A nanobody against a DM13 domain-containing protein

The starting design was a 121-residue nanobody (VHH) set against a DM13 domain-containing protein from Cyanophyceae. Nothing was assayed: all structures and effects on binding were computed.

Target sequence: MKLKSLAIFSTTALLLASCVGGTPSSQSSVPEASPTPAVSTETPMAQDIKPSGDFVAGEHPTQGMVRVVTENGQRYLDFDEAFKTDEGPDLFVLLHREQTPKSYQADNYVNLGELQQVSGTQRYAIPAEVNLADFGSVVIWCRQFNATFGYAALGT

Starting design: QVQLVETGGGLVQPGGSLRLSCTASGFTSRKTKDNWVRQAPGKGLEWLSSINPDTGRILYADSVKGRFTISRDNAKNTLYLQMNSLQPDDTAVYFCAKSIDLNENGVEIYWGQGTQVTVSS

Folding the sequences together gives this model.
Amino acid sequence: MKLKSLAIFSTTALLLASCVGGTPSSQSSVPEASPTPAVSTETPMAQDIKPSGDFVAGEHPTQGMVRVVTENGQRYLDFDEAFKTDEGPDLFVLLHREQTPKSYQADNYVNLGELQQVSGTQRYAIPAEVNLADFGSVVIWCRQFNATFGYAALGT
Amino acid sequence: QVQLVETGGGLVQPGGSLRLSCTASGFTSRKTKDNWVRQAPGKGLEWLSSINPDTGRILYADSVKGRFTISRDNAKNTLYLQMNSLQPDDTAVYFCAKSIDLNENGVEIYWGQGTQVTVSS
Repeated sequence: MKLKSLAIFSTTALLLASCVGGTPSSQSSVPEASPTPAVSTETPMAQDIKPSGDFVAGEHPTQGMVRVVTENGQRYLDFDEAFKTDEGPDLFVLLHREQTPKSYQADNYVNLGELQQVSGTQRYAIPAEVNLADFGSVVIWCRQFNATFGYAALGT
Repeated sequence: QVQLVETGGGLVQPGGSLRLSCTASGFTSRKTKDNWVRQAPGKGLEWLSSINPDTGRILYADSVKGRFTISRDNAKNTLYLQMNSLQPDDTAVYFCAKSIDLNENGVEIYWGQGTQVTVSS
């Protein structure tokens, strides 16, 4: 599996972080030594994560919203009922590493399958090995003509 | 050896009709789709319609649905586009294209030379 990166999204915490380390705490404390069952659930952790985005036009009018949903341990991309794009040949739904997709080399995306319909609610399974932190957008892509129909940057 | 040749373009008044033809030679029949695509002056390529000659499945772009009809004569290996209710913004070079699904190796596209359609009074 080659999920390599564009360094562009490595605005990693390392940019600044003299004291970053990401978390100050034991979540990063790799259990290499003695385990520590300290779980601090003080915060509704999802408040900083907005696994959603609004579709904007690429080369075609595209609208609606997509969100990441977890059910029974499985993650999905859900398009809302306002989703709409143009008809096209060979349309796919991608997770793309860039927030604004500019290229479609195999390293830049994970293909979630053909677009089911050009409008309305629909759901796409996200493979378990995908680390969503590595991806910046959901893209409607015409593979045949290498055209970005539209995309939704996944925020925060 | 592979060749696509479009004919049938020309000048037509608004509201008029044209029928484009595209004759193909040198292709195998496996996993191909036939396409019509146009390019208006100063614009990018716009896909219009596709037909899968094996399944008969047909798709149209929203901009032409209801006005344009794709069809194919398999005996003549010829693709057609019937264009009705033409308007000035339909002015473009029209290409036929044959796309071949190479599975893991992607899609290969062969293009014709294009035929000019001009809609003006």

Numbering runs sequentially along each chain, not by an antibody scheme. The binder's Asn35, Val37, Trp47, Ile109 and Trp111 gathered around target Phe145, and Trp47 also lay against the target loop from Glu87 to Pro89. Binder Asn35 in CDR1 and Ser99 in CDR3 hydrogen-bonded to target Gln144, while CDR3 Asp101 formed a salt bridge with target Arg143.

The first design carried p.Val107Ala, shortening a CDR3 valine that rested on target Arg143 and Gln144. With this change, predicted binding weakened. The variant could not be placed reliably, but the smaller side chain may have given up contact that the otherwise unchanged loop did not recover.

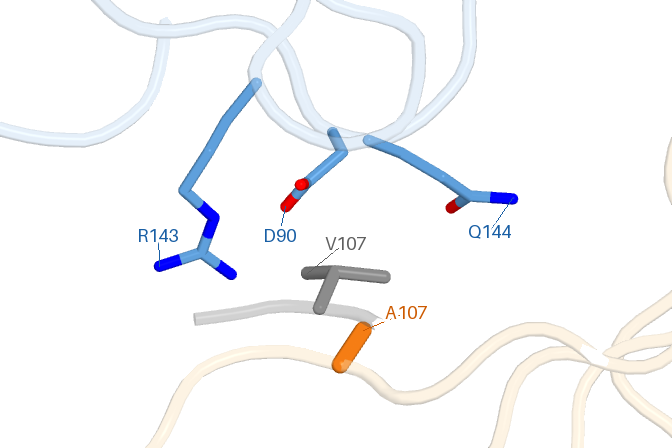
Binder p.Val107Ala near target Asp90, Arg143 and Gln144, with the old side chain gray, the new one orange and target residues blue. Each close-up shows one of several predicted models, with close polar atoms joined by dashes; only those that persist from model to model count as bonds in the text.

The next design paired p.Ser50Gln with p.Asp101Gln. Ser50 in CDR2 had grazed target Pro89, and binder Asp101 had held the salt bridge to target Arg143. Introducing both brought a decline in predicted binding. The pose was uncertain. Removing the charge opposite Arg143 was a plausible cause, though neither change was tested alone.

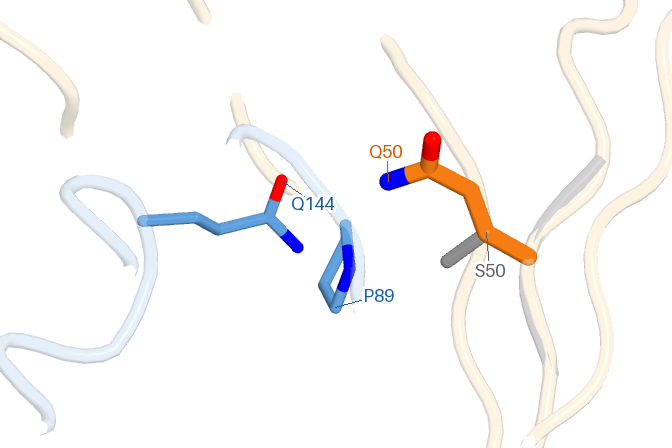
Binder p.Ser50Gln, overlaid on the earlier pose, with target Pro89 and Gln144.

Then came p.Ser50Phe, at the same position beside target Pro89, with p.Ile109Trp, replacing a CDR3 isoleucine that touched target Gln144 and Phe145. The pair was strongly unfavorable for predicted binding. No dependable pose emerged; either large ring might have crowded the interface.

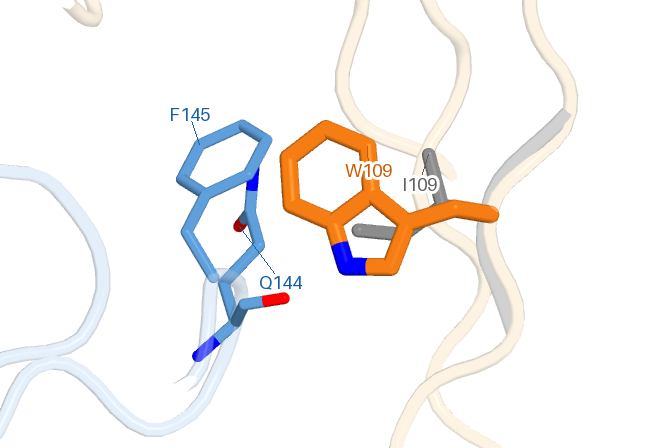
Binder p.Ile109Trp, overlaid on the earlier pose, with target Gln144 and Phe145.

Another design combined p.Ser50Trp and p.Asp101Gln, again altering the binder's neighbors of target Pro89 and Arg143. Its predicted affinity sank far below that of the running best, still the starting design. Its contacts were unresolved, but it differed from the earlier double glutamine design only at position 50, suggesting that bulk was poorly tolerated there.

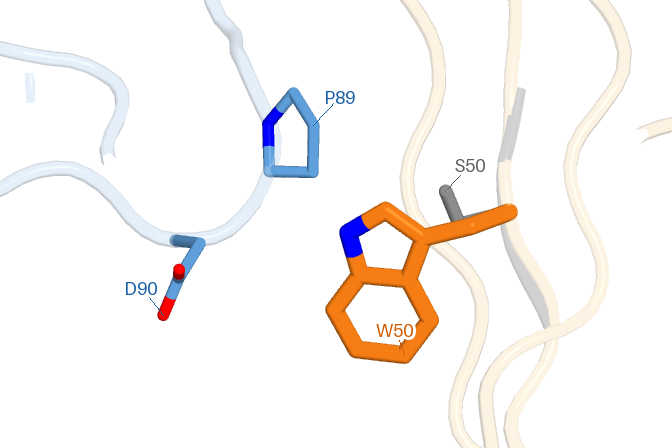
Binder p.Ser50Trp, overlaid on the earlier pose, with target Pro89 and Asp90.

Next, p.Gly106Asp accompanied p.Val107Ala in CDR3. The glycine had made no consistent contact, while the valine had leaned on target Arg143 and Gln144. Together the changes were predicted to improve binding, and this design became the running best. In a shifted pose, Ala107 still met target Gln144 and Asp106 brushed Arg143. Backbone hydrogen bonds appeared from binder Asn103 to target Arg143 and from binder Glu104 to target Asn111, although binder Asp101 now sat near the similarly charged target Asp90. Since the alanine alone had fared worse, the aspartate seemed responsible, perhaps because replacing a flexible glycine favored a different loop shape.

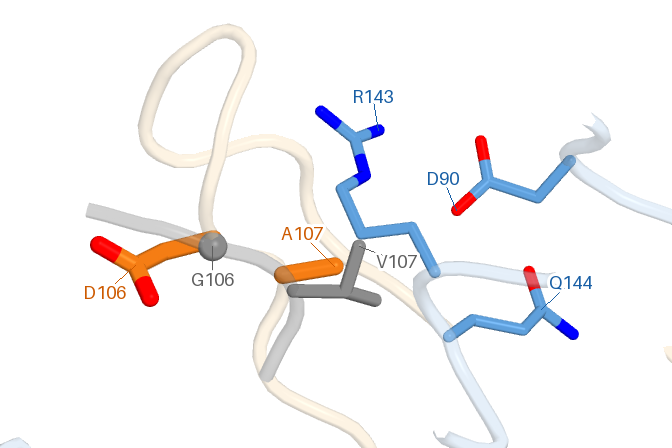
Binder p.Gly106Asp and p.Val107Ala with target Asp90, Arg143 and Gln144, the old binder overlaid on the new pose.

On that background came p.Asn105Trp and p.Glu108Leu. In CDR3, Asn105 had lain against target Tyr109 and hydrogen-bonded to it, while Glu108 had no regular partner. With these changes, predicted binding weakened sharply. The binder could not be positioned with confidence. Tryptophan may have been a poor substitute for a small hydrogen-bonding amide, but the leucine could also have contributed.

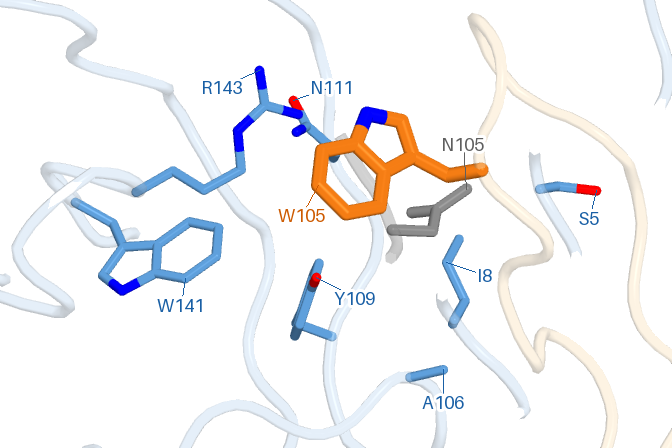
Binder p.Asn105Trp with target residues including Tyr109, Asn111, Trp141 and Arg143.

The following design joined p.Asp101Tyr to p.Glu108Ile. Binder Asp101 had paired with target Arg143, close to target Asp90; binder Glu108 had no lasting contact. Introducing the two produced a steep decline in modelled binding. No trustworthy pose resulted. Any relief from repulsion with Asp90 was possibly outweighed by losing the salt bridge, though the two changes were not separated.

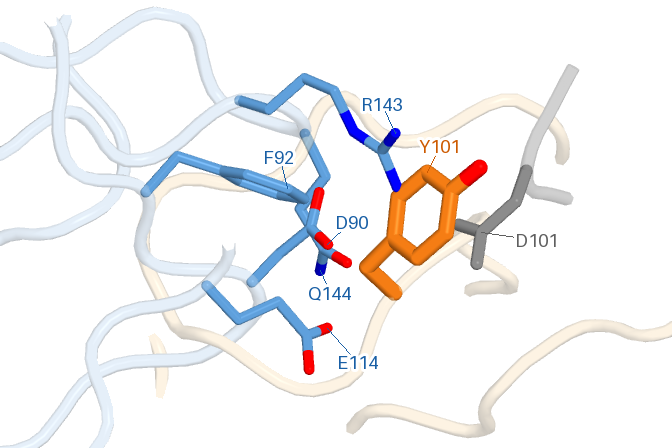
Binder p.Asp101Tyr, overlaid on the earlier pose, with target Asp90, Phe92, Arg143 and Gln144.

The changes p.Asn103Phe and p.Asn105Glu replaced two CDR3 asparagines, the first linked to target Arg143 by a backbone hydrogen bond and the second bonded to target Tyr109. The combination was highly unfavorable for predicted binding. With the pose unsettled, the contacts could not show whether the ring or the added charge mattered more.

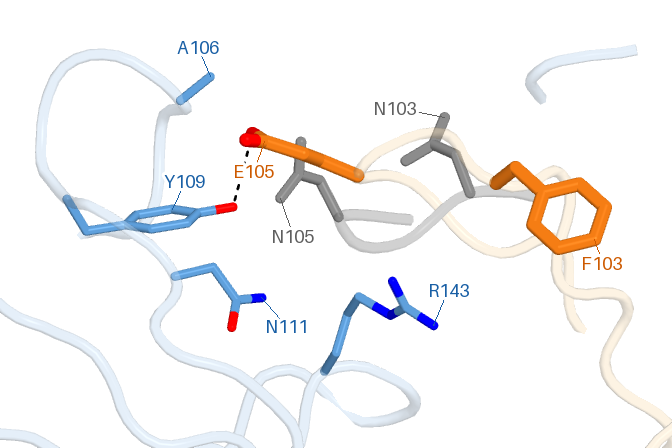
Binder p.Asn103Phe and p.Asn105Glu with target Ala106, Tyr109, Asn111 and Arg143.

In the same loop, p.Glu104Lys was tried with p.Asn105Ile. The glutamate had made backbone hydrogen bonds to target Asn111 and Arg143, and the asparagine had engaged target Tyr109. This variant's computed affinity fell far below the running best. Its placement was unreliable. Isoleucine cannot make a side-chain hydrogen bond, and lysine near Arg143 might have been repelled, so either could have been the cause.

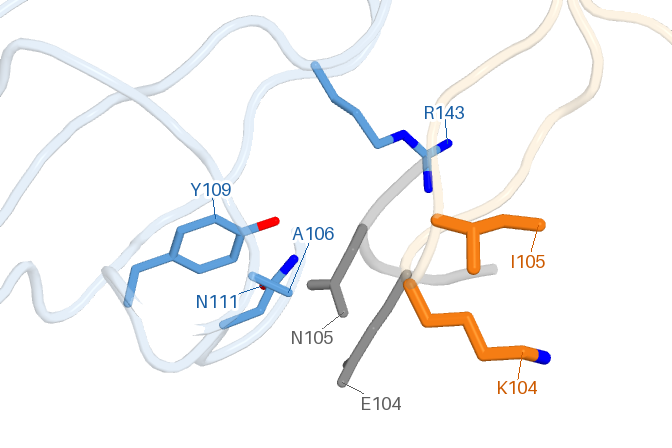
Binder p.Glu104Lys and p.Asn105Ile, overlaid on the earlier pose, with target Tyr109, Asn111 and Arg143.

In CDR1, p.Lys33Arg replaced a lysine that formed a salt bridge with target Asp90 while sitting near the positive target Arg143. The change was predicted to improve binding greatly and was carried forward. The pose shifted, and Arg33 kept both charge interactions, settled against target Asp90 and Gln144, and hydrogen-bonded to Gln144. Binder Asp101 pressed against target Arg143, while binder Glu104 lost its backbone bond to it. Arginine's broad guanidinium group probably let one residue serve both the acid and the amide.

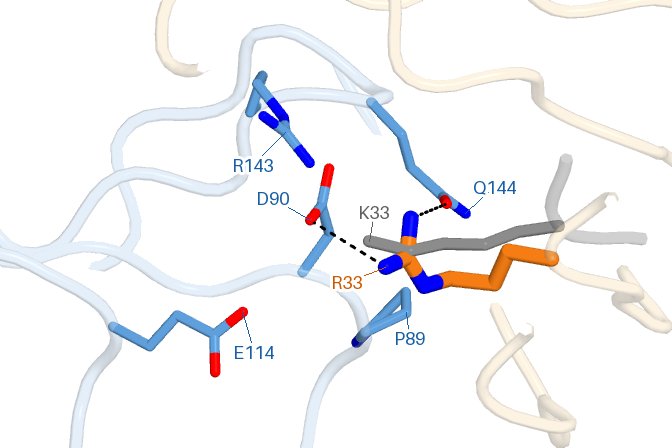
Binder p.Lys33Arg with target Pro89, Asp90, Arg143 and Gln144.

The new running best then received p.Asp106Asn and p.Tyr110Val. In CDR3, Asp106 had only skimmed target Arg143, and Tyr110 had no persistent contact. Introducing them decreased predicted affinity. Asn106 kept the glancing contact and Val110 found no partner. As the pose moved, binder Glu104 regained its backbone bond to target Arg143 and binder Ile109 reached target Gln144, but binder Asp101 lost its close fit against Arg143. These mixed effects did not clearly explain the decline.

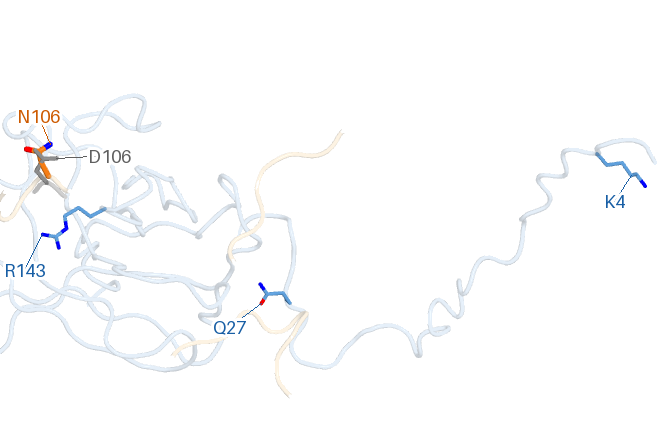
Binder p.Asp106Asn with target Lys4, Gln27 and Arg143.

The single change p.Asn103Ser altered a CDR3 residue held to target Arg143 by a backbone hydrogen bond. With it, predicted binding held about steady, and the running best was retained. The bond survived a shift in pose, presumably because it did not need the asparagine side chain.

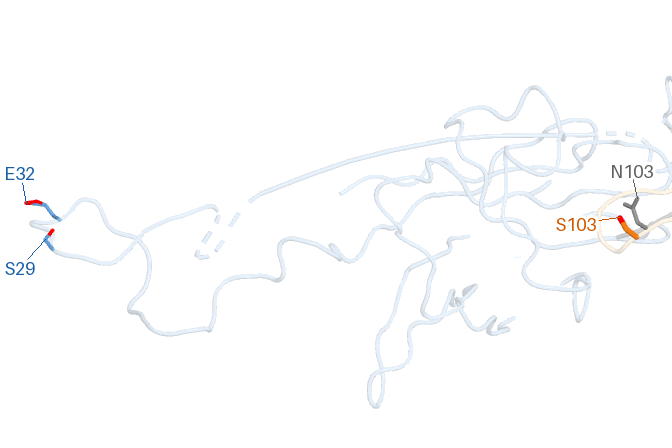
Binder p.Asn103Ser with target Ser29 and Glu32.

Then p.Asn103Ser was combined with p.Glu104Ile, at a CDR3 position whose only remaining contact was a backbone bond to target Asn111. Introducing both gave an improvement in predicted binding and a new running best. In the shifted pose, Ser103 kept its bond, while Ile104 nestled against target Phe92 and Asn111 and made backbone bonds to Asn111 and Arg143. Binder Asn105 also gained a hydrogen bond to Asn111. As the serine alone was neutral, the gain likely came from isoleucine, whose nonpolar side chain suited the phenylalanine ring.

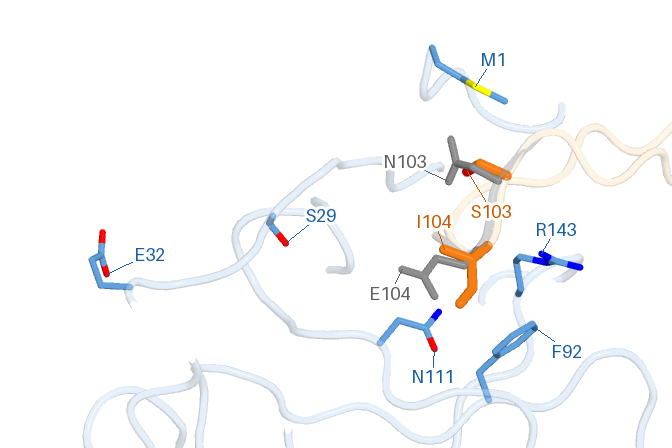
Binder p.Asn103Ser and p.Glu104Ile with target residues including Phe92, Asn111 and Arg143.

From there, p.Ser99Leu was paired with p.Leu102Gln in CDR3. Ser99 had touched and hydrogen-bonded to target Gln144; Leu102 had no stable contact. The pair was predicted to impair binding severely. Leu99 still touched Gln144 without the bond, and Gln102 remained unengaged. The pose moved, and binder Arg33 lost its hold on Gln144 and its snug fit against target Asp90, while gaining a salt bridge to target Glu114. Leucine at 99 may have disrupted the polar network around Gln144, though it was not tested alone.

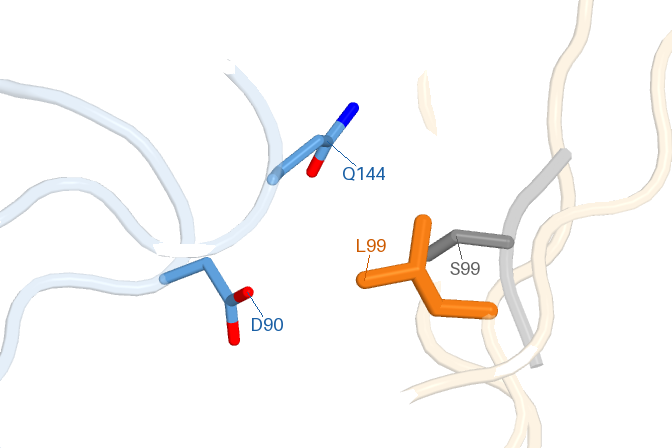
Binder p.Ser99Leu with target Asp90 and Gln144.

The changes p.Asp101Glu and p.Ser103Tyr enlarged two CDR3 partners of target Arg143, one salt-bridged and the other backbone-bonded. The variant's predicted affinity dropped far below the running best. Both interactions persisted, position 101 no longer sat close to the like charge of target Asp90, and binder Glu108 met target Lys4. However, binder Arg33 let go of target Gln144, and binder Asn105 lost its hydrogen bond to target Tyr109. Added bulk at either position may have disturbed these neighbors.

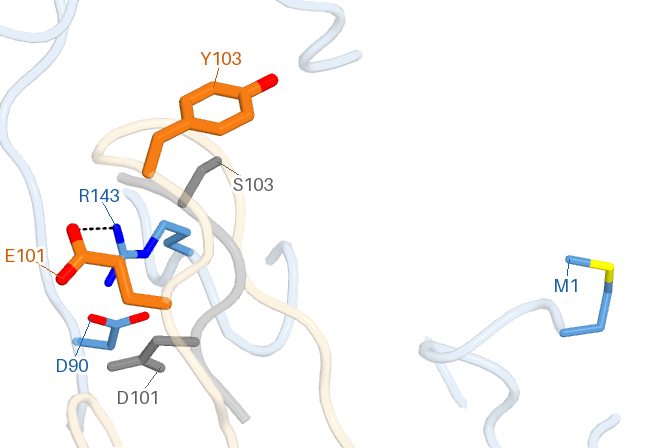
Binder p.Asp101Glu and p.Ser103Tyr with target Met1, Asp90 and Arg143.

In CDR1, p.Arg33Tyr replaced the arginine spanning target Asp90 and Gln144. Introducing it lowered predicted affinity. In a shifted pose, Tyr33 lay on target Pro89 and Asp90, and binder Ser50 and Leu59 also met Pro89. Binder Asp101 moved clear of Asp90 but fitted less closely against target Arg143. The added surface contact apparently did not repay the loss of arginine's salt bridge and hydrogen bond.

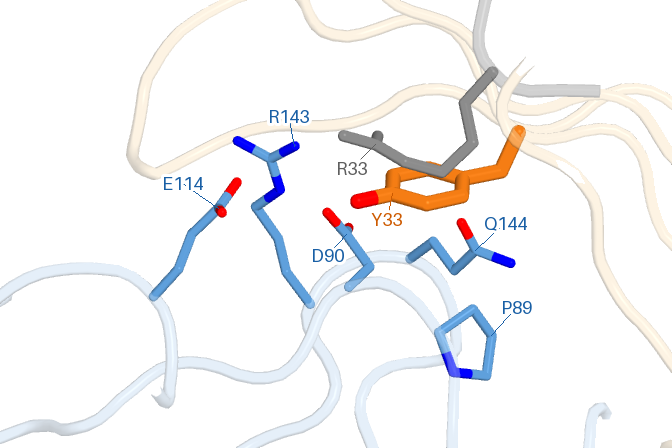
Binder p.Arg33Tyr with target Pro89, Asp90, Arg143 and Gln144.

The best design overall carried p.Lys33Arg, p.Asn103Ser, p.Glu104Ile, p.Gly106Asp and p.Val107Ala. Its predicted binding was far better than the starting design's. Its confidently modelled interface also included a salt bridge from binder Asp106 to target Lys4 and a backbone hydrogen bond from framework Leu45 to target Ser18.

Final design: QVQLVETGGGLVQPGGSLRLSCTASGFTSRKTRDNWVRQAPGKGLEWLSSINPDTGRILYADSVKGRFTISRDNAKNTLYLQMNSLQPDDTAVYFCAKSIDLSINDAEIYWGQGTQVTVSS

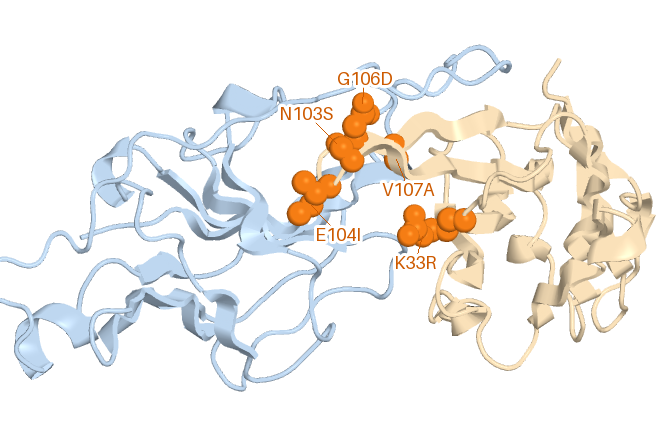
The final complex, with the target pale blue, the binder pale orange and side chains that differ from the start as orange spheres.

Taken together, the predictions favored a binder built around target Arg143, Gln144 and Phe145. Hydrophobic Trp47, Ile109 and Trp111 on the binder covered the phenylalanine, while its compact polar Asn35 and Ser99 bonded to the glutamine. Arginine was preferred at binder position 33, reaching both that glutamine and target Asp90, and aspartate at 101 paired with Arg143. Further along CDR3, the predictions favored serine or asparagine at 103, nonpolar isoleucine at 104 against target Phe92, asparagine at 105 for target Tyr109 and Asn111, and aspartate at 106 alongside alanine at 107. They disfavored that alanine alone and tyrosine at 33. Designs with aromatic rings at binder positions 50, 103 or 109, or with Ser99, Asp101 or Asn105 replaced, also fared worse, although those cautions rested on paired changes.